# Mutating a nanobody against the Fe-S cluster protector protein

The target was the Fe-S cluster protector protein from Nitrospirota: MAEVSCVTCGQSGEAITAPLFLGKLESEVKSKVCVSCWKKWEGMRVMVINEYQVNLGDESGRELVRKQMKAFLKLGEQVDSSKVAENYRPPTS

The starting nanobody, numbered sequentially rather than by an antibody scheme, was: QVQLVESGGALVQPGGSLRLSCAASGFTDYILVIRWYRQAPGKEREWVAGMFVNLGSTSYEDSVKGRFTISRDDARNTVYLQMNSLKPEDTAVYYCNVRSFENYWGQGTQVTVSS

Backbone model:
Amino acid sequence: MAEVSCVTCGQSGEAITAPLFLGKLESEVKSKVCVSCWKKWEGMRVMVINEYQVNLGDESGRELVRKQMKAFLKLGEQVDSSKVAENYRPPTS
Amino acid sequence: QVQLVESGGALVQPGGSLRLSCAASGFTDYILVIRWYRQAPGKEREWVAGMFVNLGSTSYEDSVKGRFTISRDDARNTVYLQMNSLKPEDTAVYYCNVRSFENYWGQGTQVTVSS
Repeated sequence: MAEVSCVTCGQSGEAITAPLFLGKLESEVKSKVCVSCWKKWEGMRVMVINEYQVNLGDESGRELVRKQMKAFLKLGEQVDSSKVAENYRPPTS
Repeated sequence: QVQLVESGGALVQPGGSLRLSCAASGFTDYILVIRWYRQAPGKEREWVAGMFVNLGSTSYEDSVKGRFTISRDDARNTVYLQMNSLKPEDTAVYYCNVRSFENYWGQGTQVTVSS
């Protein structure tokens, strides 16, 4: 079992071996993030899309999710003032 | 264990101002959104303001835009709602809400705007 020094949780954990389909970011994530923290991000990604009302059809929406992934995983991304939907209303859930 | 405690609610005259506080403790998870809601007697709870923690942006319900401001002090783990130009229709119990993997709610603080 391969392990990684995970930057997200600060502990040694199981390395990710499955494809992530992240393009240029995949090697960075696999070298820095453990399976457990990646799974937590997968759950959070759904919430980001729902709560921030992300339109994945737009590049700005895809970039927003990418930035949240980097922030969640502690890959050096800082919060910025990306736009939220103009008529935001919280999801009912 | 997560706790949210609101404070700062009071009786004020129309046109007055208040600042509500929401003290947060026990959070170990990623915080996604911090929100304020309010509930007037006999009405459903309604959203008032939201802060998208990792975007640094805010949004407001139309009737409070320009009058209310949500802000945060990370050093004190406290969220604020600055309420200006208060109107009788702002009378309600105000709740803070934190969205992470779960939804967390405070107990509420009463705001009464009356002559």

All structures and binding outcomes here are predictions, with no measurements behind them.

## p.Phe101Asn

The first variant, p.Phe101Asn, replaced a CDR3 ring that lay against the target's Met44, Met47 and Phe72. Predicted affinity was far lower than for the starting design, which remained the incumbent. The variant could not be placed reliably on the target. A small polar amide probably made a poor partner for this greasy patch.

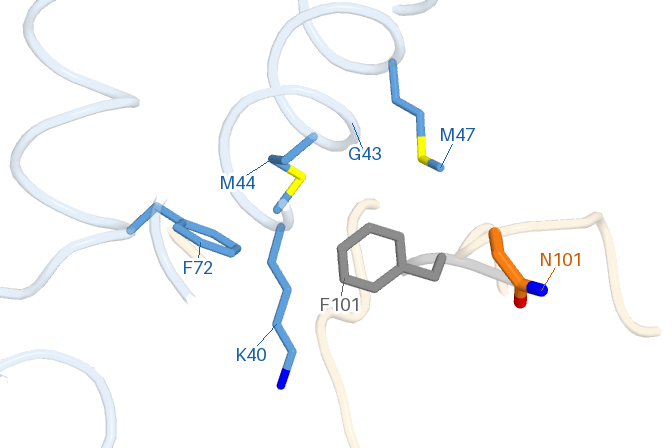
The p.Phe101Asn site, with the old side chain in gray, the new one in orange and target residues, including Met44, Met47 and Phe72, in blue. The close-ups each come from a single predicted structure, whose polar contacts are dashed; the text follows the consensus of the predictions, so the two can differ.

## p.Leu32Phe

In CDR1, p.Leu32Phe enlarged a leucine that touched the target's Met44, Met47, Val48, Glu51 and Tyr52, with a backbone hydrogen bond to that tyrosine. The variant was inferior by the score. No dependable binding mode emerged, perhaps because the ring was too bulky for such an enclosed position.

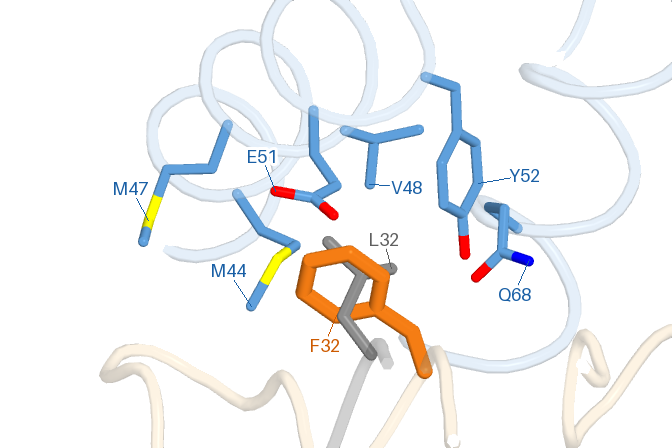
The p.Leu32Phe site with target Met44, Met47, Val48 and Tyr52.

## p.Leu32Tyr

The mutation p.Leu32Tyr put a phenol in place of the same leucine, beside target Met44 and Val48. Predicted affinity was lower than the incumbent's, and the pose was uncertain. Both rings had fared worse than leucine, suggesting a problem of shape that a hydroxyl could not fix.

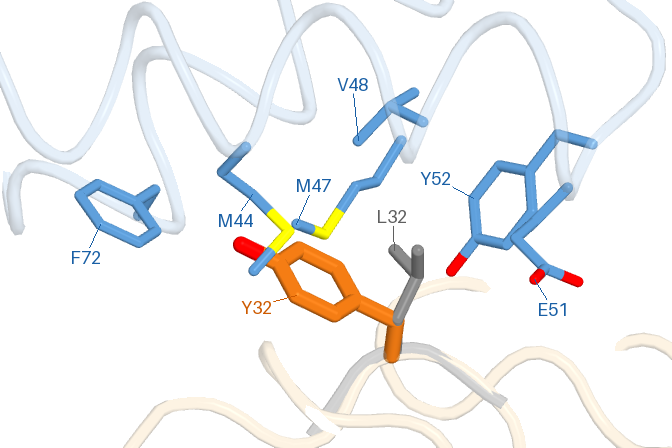
The p.Leu32Tyr variant laid onto the earlier pose, with target Met44, Val48 and Tyr52.

## p.Arg99Asn

With p.Arg99Asn, CDR3 exchanged an arginine that formed a salt bridge with target Glu51. This proved inferior by the score and gave no trustworthy complex. Asparagine is short and neutral, so the missing charge pair was a likely cause.

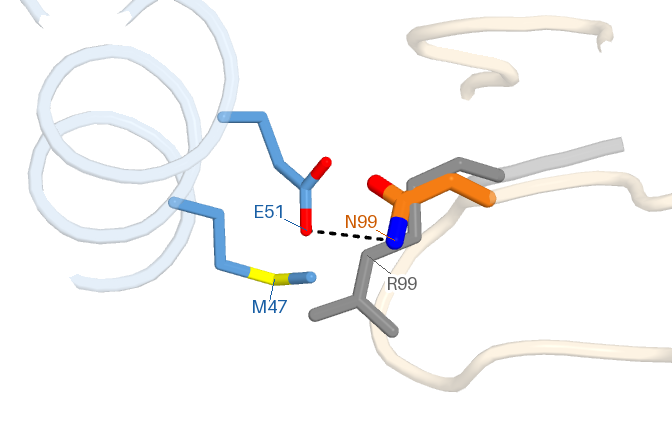
The p.Arg99Asn site with target Met47 and Glu51.

## p.Phe101Trp

Next, p.Phe101Trp enlarged the ring facing target Met44, Met47 and Phe72. Predicted affinity was essentially unchanged, and the incumbent stayed. Tryptophan kept those contacts and added target Gly43, while binder Tyr30 reached target Ala71. The patch seemed to accept either aromatic without rewarding extra area.

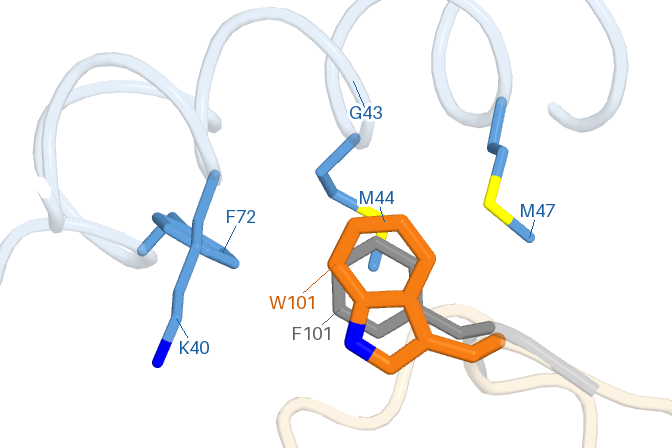
The p.Phe101Trp site with target Gly43, Met44, Met47 and Phe72.

## p.Tyr30Ile

The CDR1 mutation p.Tyr30Ile replaced a tyrosine that rested on target Met44 and Phe72 and hydrogen-bonded to Gln68. By the score, it was far inferior. Its placement was unresolved, but a branched aliphatic chain plausibly could not reproduce the ring's broad, flat contact.

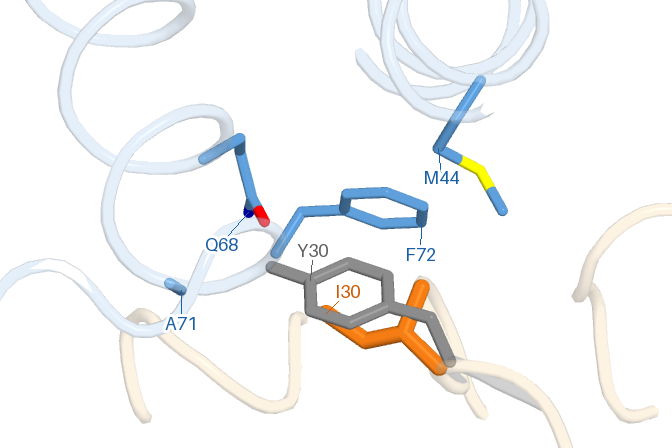
The p.Tyr30Ile site with target Met44, Gln68 and Phe72.

## p.Asn54Lys

In CDR2, p.Asn54Lys changed a residue that touched target Val79 and made a backbone hydrogen bond to Gln68. Predicted affinity was higher, and this variant became the incumbent. In place of those contacts, the lysine made a backbone hydrogen bond to target Tyr52. No salt bridge appeared, so the gain may have come from how the loop sat, although the contacts did not settle this.

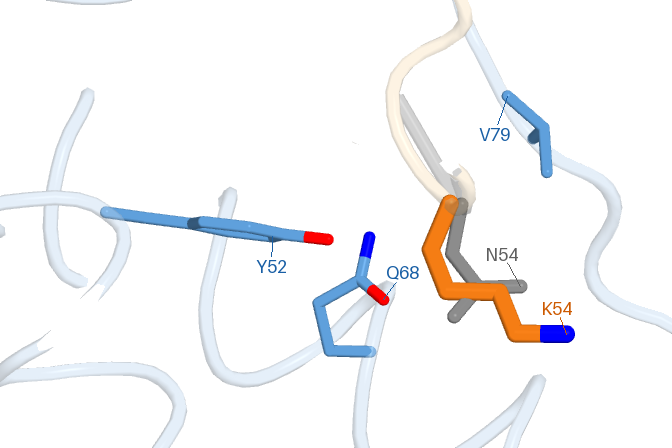
The p.Asn54Lys site with target Tyr52, Gln68 and Val79.

## p.Val33Ala

On that background, p.Val33Ala trimmed a CDR1 valine that pressed against target Tyr52. The result was far superior by the score, and both mutations were carried forward.

Alanine only grazed the tyrosine, and the nanobody shifted. Binder Arg35 gained a hydrogen bond to target Tyr52, binder Phe52 met target Ala85, and binder Leu55 met target Lys67. In exchange, binder Tyr30 lost its hydrogen bond to target Gln68, and binder Leu32 lost its contact with target Met47 and its backbone bond to Tyr52. Removing bulk probably let the whole binding face settle into a better fit.

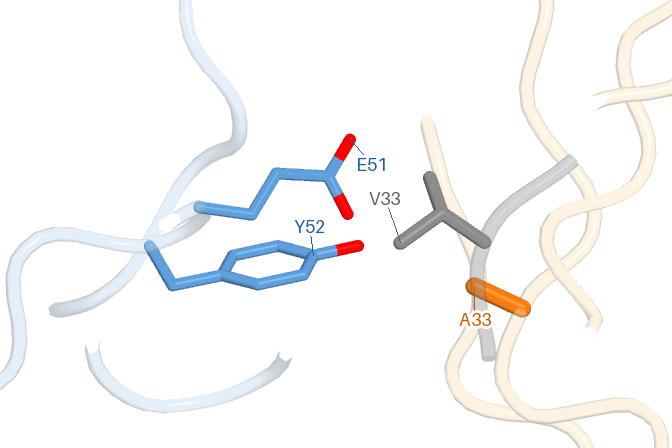
The p.Val33Ala site with target Glu51 and Tyr52.

## p.Tyr30Phe

The mutation p.Tyr30Phe removed the hydroxyl from a ring that now leaned on target Phe72. It was about level with the incumbent by the score and was not kept. Phenylalanine touched target Met44, Ala71 and Phe72. Elsewhere, binder Leu32 reached target Gln68, and binder Ser57 left target Ser81. The hydroxyl appeared dispensable in this pose.

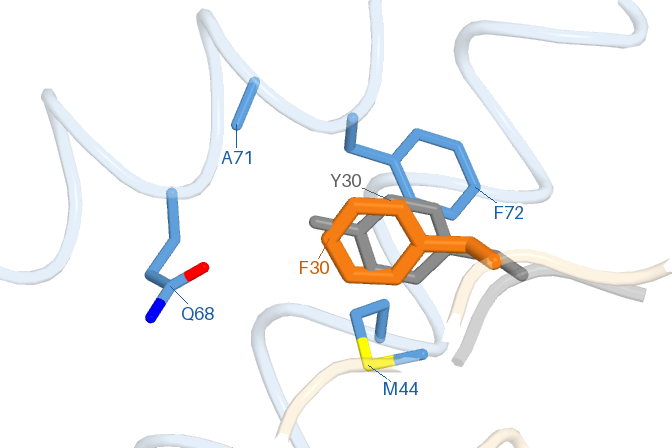
The p.Tyr30Phe site with target Met44, Ala71 and Phe72.

## p.Ser57Ala

In CDR2, p.Ser57Ala took the hydroxyl from a serine that sat against target Ser81. Predicted affinity was far lower. Alanine only brushed target Ser82, and the pose moved: binder Trp47 and Phe52 lost target Arg89 and Ala85, respectively, while binder Tyr30 regained its bond to target Gln68. The small polar serine may have helped hold the incumbent's orientation.

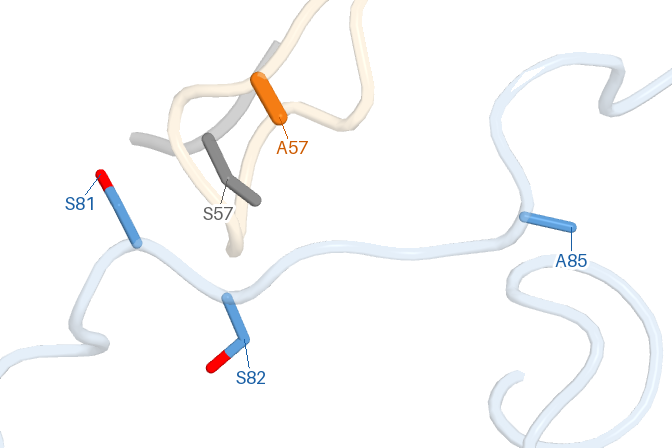
The p.Ser57Ala site with target Ser81, Ser82 and Ala85.

## p.Ala33Met

With p.Ala33Met, a long, flexible chain replaced the alanine that skimmed target Tyr52. The variant was far inferior to the incumbent by the score. Methionine packed against that tyrosine, and the nanobody shifted. Its Tyr30 and Leu32 recovered some earlier contacts, but its Arg35 lost the hydrogen bond to target Tyr52, and packing against target Arg89 and Ala85 was lost too. Like valine, methionine seemed to prop the binder out of its preferred position.

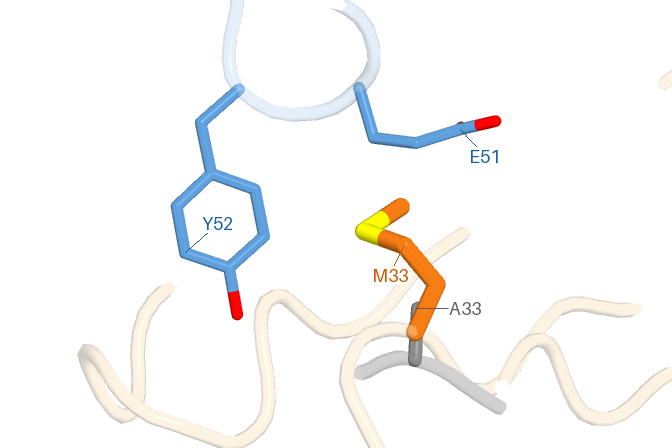
The p.Ala33Met site, with the old binder laid onto the new pose beside target Glu51 and Tyr52.

## p.Ser57Phe

The mutation p.Ser57Phe placed an aromatic ring where serine met target Ser81. Predicted affinity fell far below the incumbent's. No convincing pose was found, possibly because the ring had too little room beside this stretch of target helix.

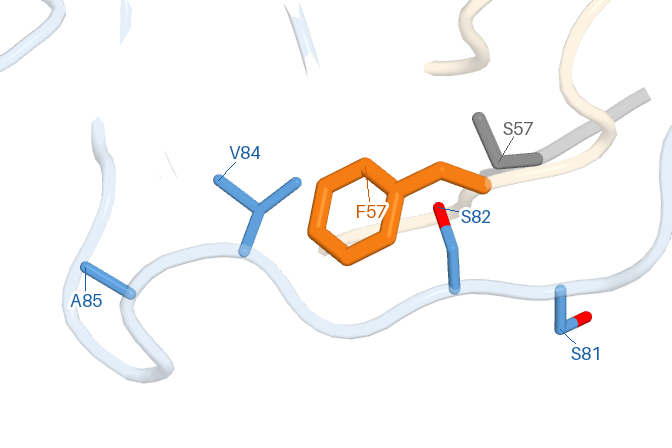
The p.Ser57Phe site with target Ser81, Ser82, Val84 and Ala85.

## p.Ser57Thr

At the same contact with target Ser81, p.Ser57Thr added a methyl group. Predicted affinity was about the same, so serine stayed. Threonine lay against target Ala85 instead. Given the result with alanine, this suggested that a hydroxyl on a small side chain was the useful feature.

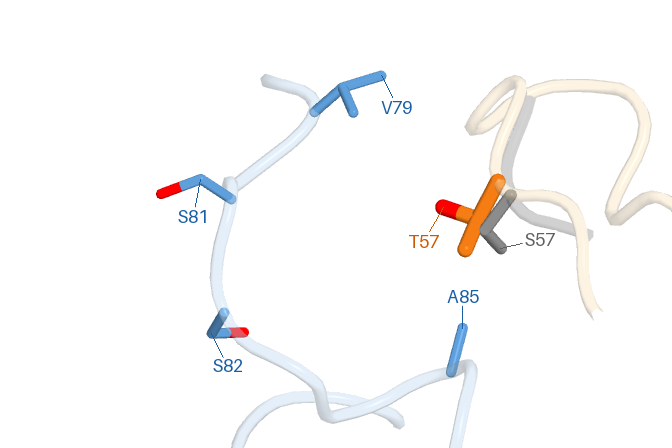
The p.Ser57Thr site with target Ser81, Ser82 and Ala85.

## p.Tyr30Leu

Back in CDR1, p.Tyr30Leu swapped the ring resting on target Phe72 for an aliphatic chain. It came out far inferior by the score, with no reliable pose. Leucine and isoleucine had both fared badly where phenylalanine was tolerated, so this position probably needed an aromatic ring as well as hydrophobicity.

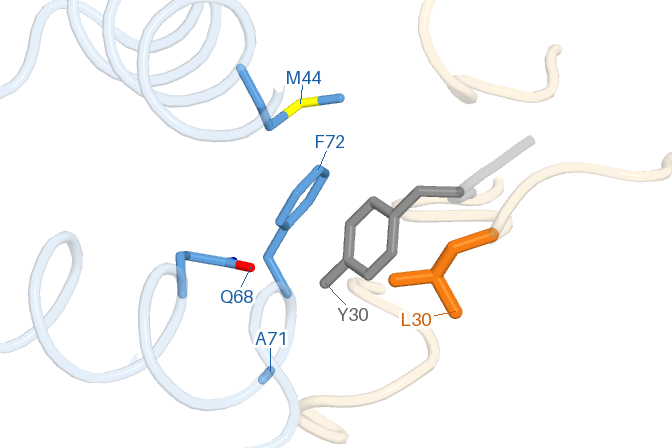
The p.Tyr30Leu variant laid onto the earlier pose, with target Met44, Gln68 and Phe72.

## p.Phe101Lys

The mutation p.Phe101Lys introduced a positive charge where phenylalanine contacted target Lys40, Met44, Met47 and Phe72. Predicted affinity was much lower, and the binding geometry was uncertain. Like asparagine, lysine probably suited the nonpolar patch poorly, and target Lys40 may also have repelled it.

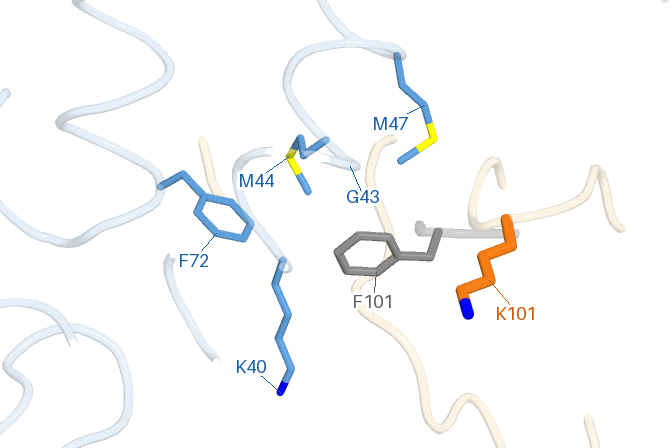
The p.Phe101Lys site with target Lys40, Met44, Met47 and Phe72.

## p.Ser59Tyr

In CDR2, p.Ser59Tyr enlarged a serine that made only glancing contact with target Ala85 and Tyr88. By the score, this variant was far inferior. The new ring packed against target Tyr88 and Pro90, but the nanobody moved. Despite gaining contacts with target Met47, Gln68 and Val84, it lost the links from its Arg35, Phe52 and Leu55 to target Tyr52, Ala85 and Lys67, respectively. Local packing apparently came at the expense of the overall fit.

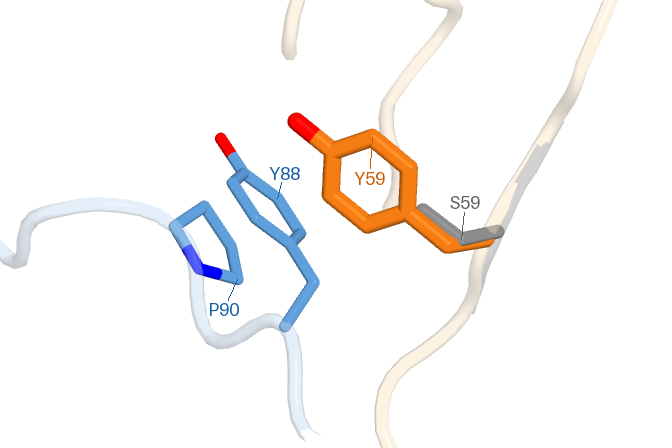
The p.Ser59Tyr site, with the old binder laid onto the new pose beside target Tyr88 and Pro90.

## p.Ser57Arg

With p.Ser57Arg, a long, charged chain replaced the serine beside target Ser81. Predicted affinity was far lower than the incumbent's. Arginine scarcely reached target Ser82, Val84 and Glu86, and formed no salt bridge. The pose shifted, and binder Arg35, Phe52 and Leu55 lost the same links as in p.Ser59Tyr. Excess bulk was again a likely cause.

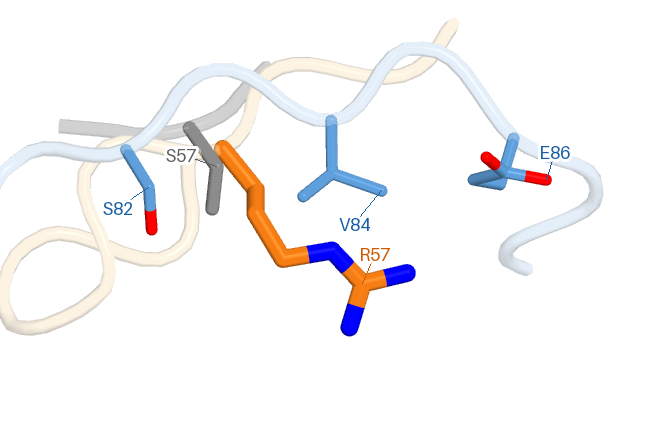
The p.Ser57Arg site, with the old binder laid onto the new pose beside target Ser82, Val84 and Glu86.

## p.Val33Ala + p.Asn54Lys

The best design overall carried p.Val33Ala + p.Asn54Lys: QVQLVESGGALVQPGGSLRLSCAASGFTDYILAIRWYRQAPGKEREWVAGMFVKLGSTSYEDSVKGRFTISRDDARNTVYLQMNSLKPEDTAVYYCNVRSFENYWGQGTQVTVSS

Its predicted affinity was far higher than the starting nanobody's, and its interface was modelled with moderate confidence.

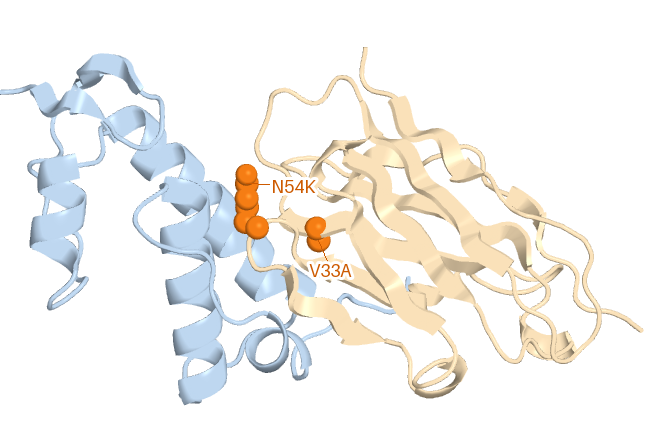
The final complex, with the target in pale blue, the binder in pale orange and the side chains changed by p.Val33Ala + p.Asn54Lys as orange spheres.

## What this target wants from a binder

The predictions favored nonpolar cover for the target's Met44, Met47, Val48 and Phe72. On the binder, that meant aromatics at positions 30 and 101, and leucine rather than a ring at 32. They also favored arginine at 99, which joined binder Arg35 in pairing with target Glu51.

Elsewhere on the binder, small residues did best: alanine at 33, serine or threonine at 57, and serine over tyrosine at 59. Lysine was preferred to asparagine at 54, for unclear reasons. Binder Phe52 and Leu55 added packing, and framework residues Tyr37, Trp47, Tyr60 and Asp62 engaged the target loop from Arg89 to Thr92, though none of these was varied.

The changes to avoid were aliphatic chains at 30, polar or charged replacements for the ring at 101, loss of the hydroxyl at 57, and bulk at 33, 57 or 59. In these predictions, an added contact did not pay when it displaced the binder from the pose reached with alanine at 33.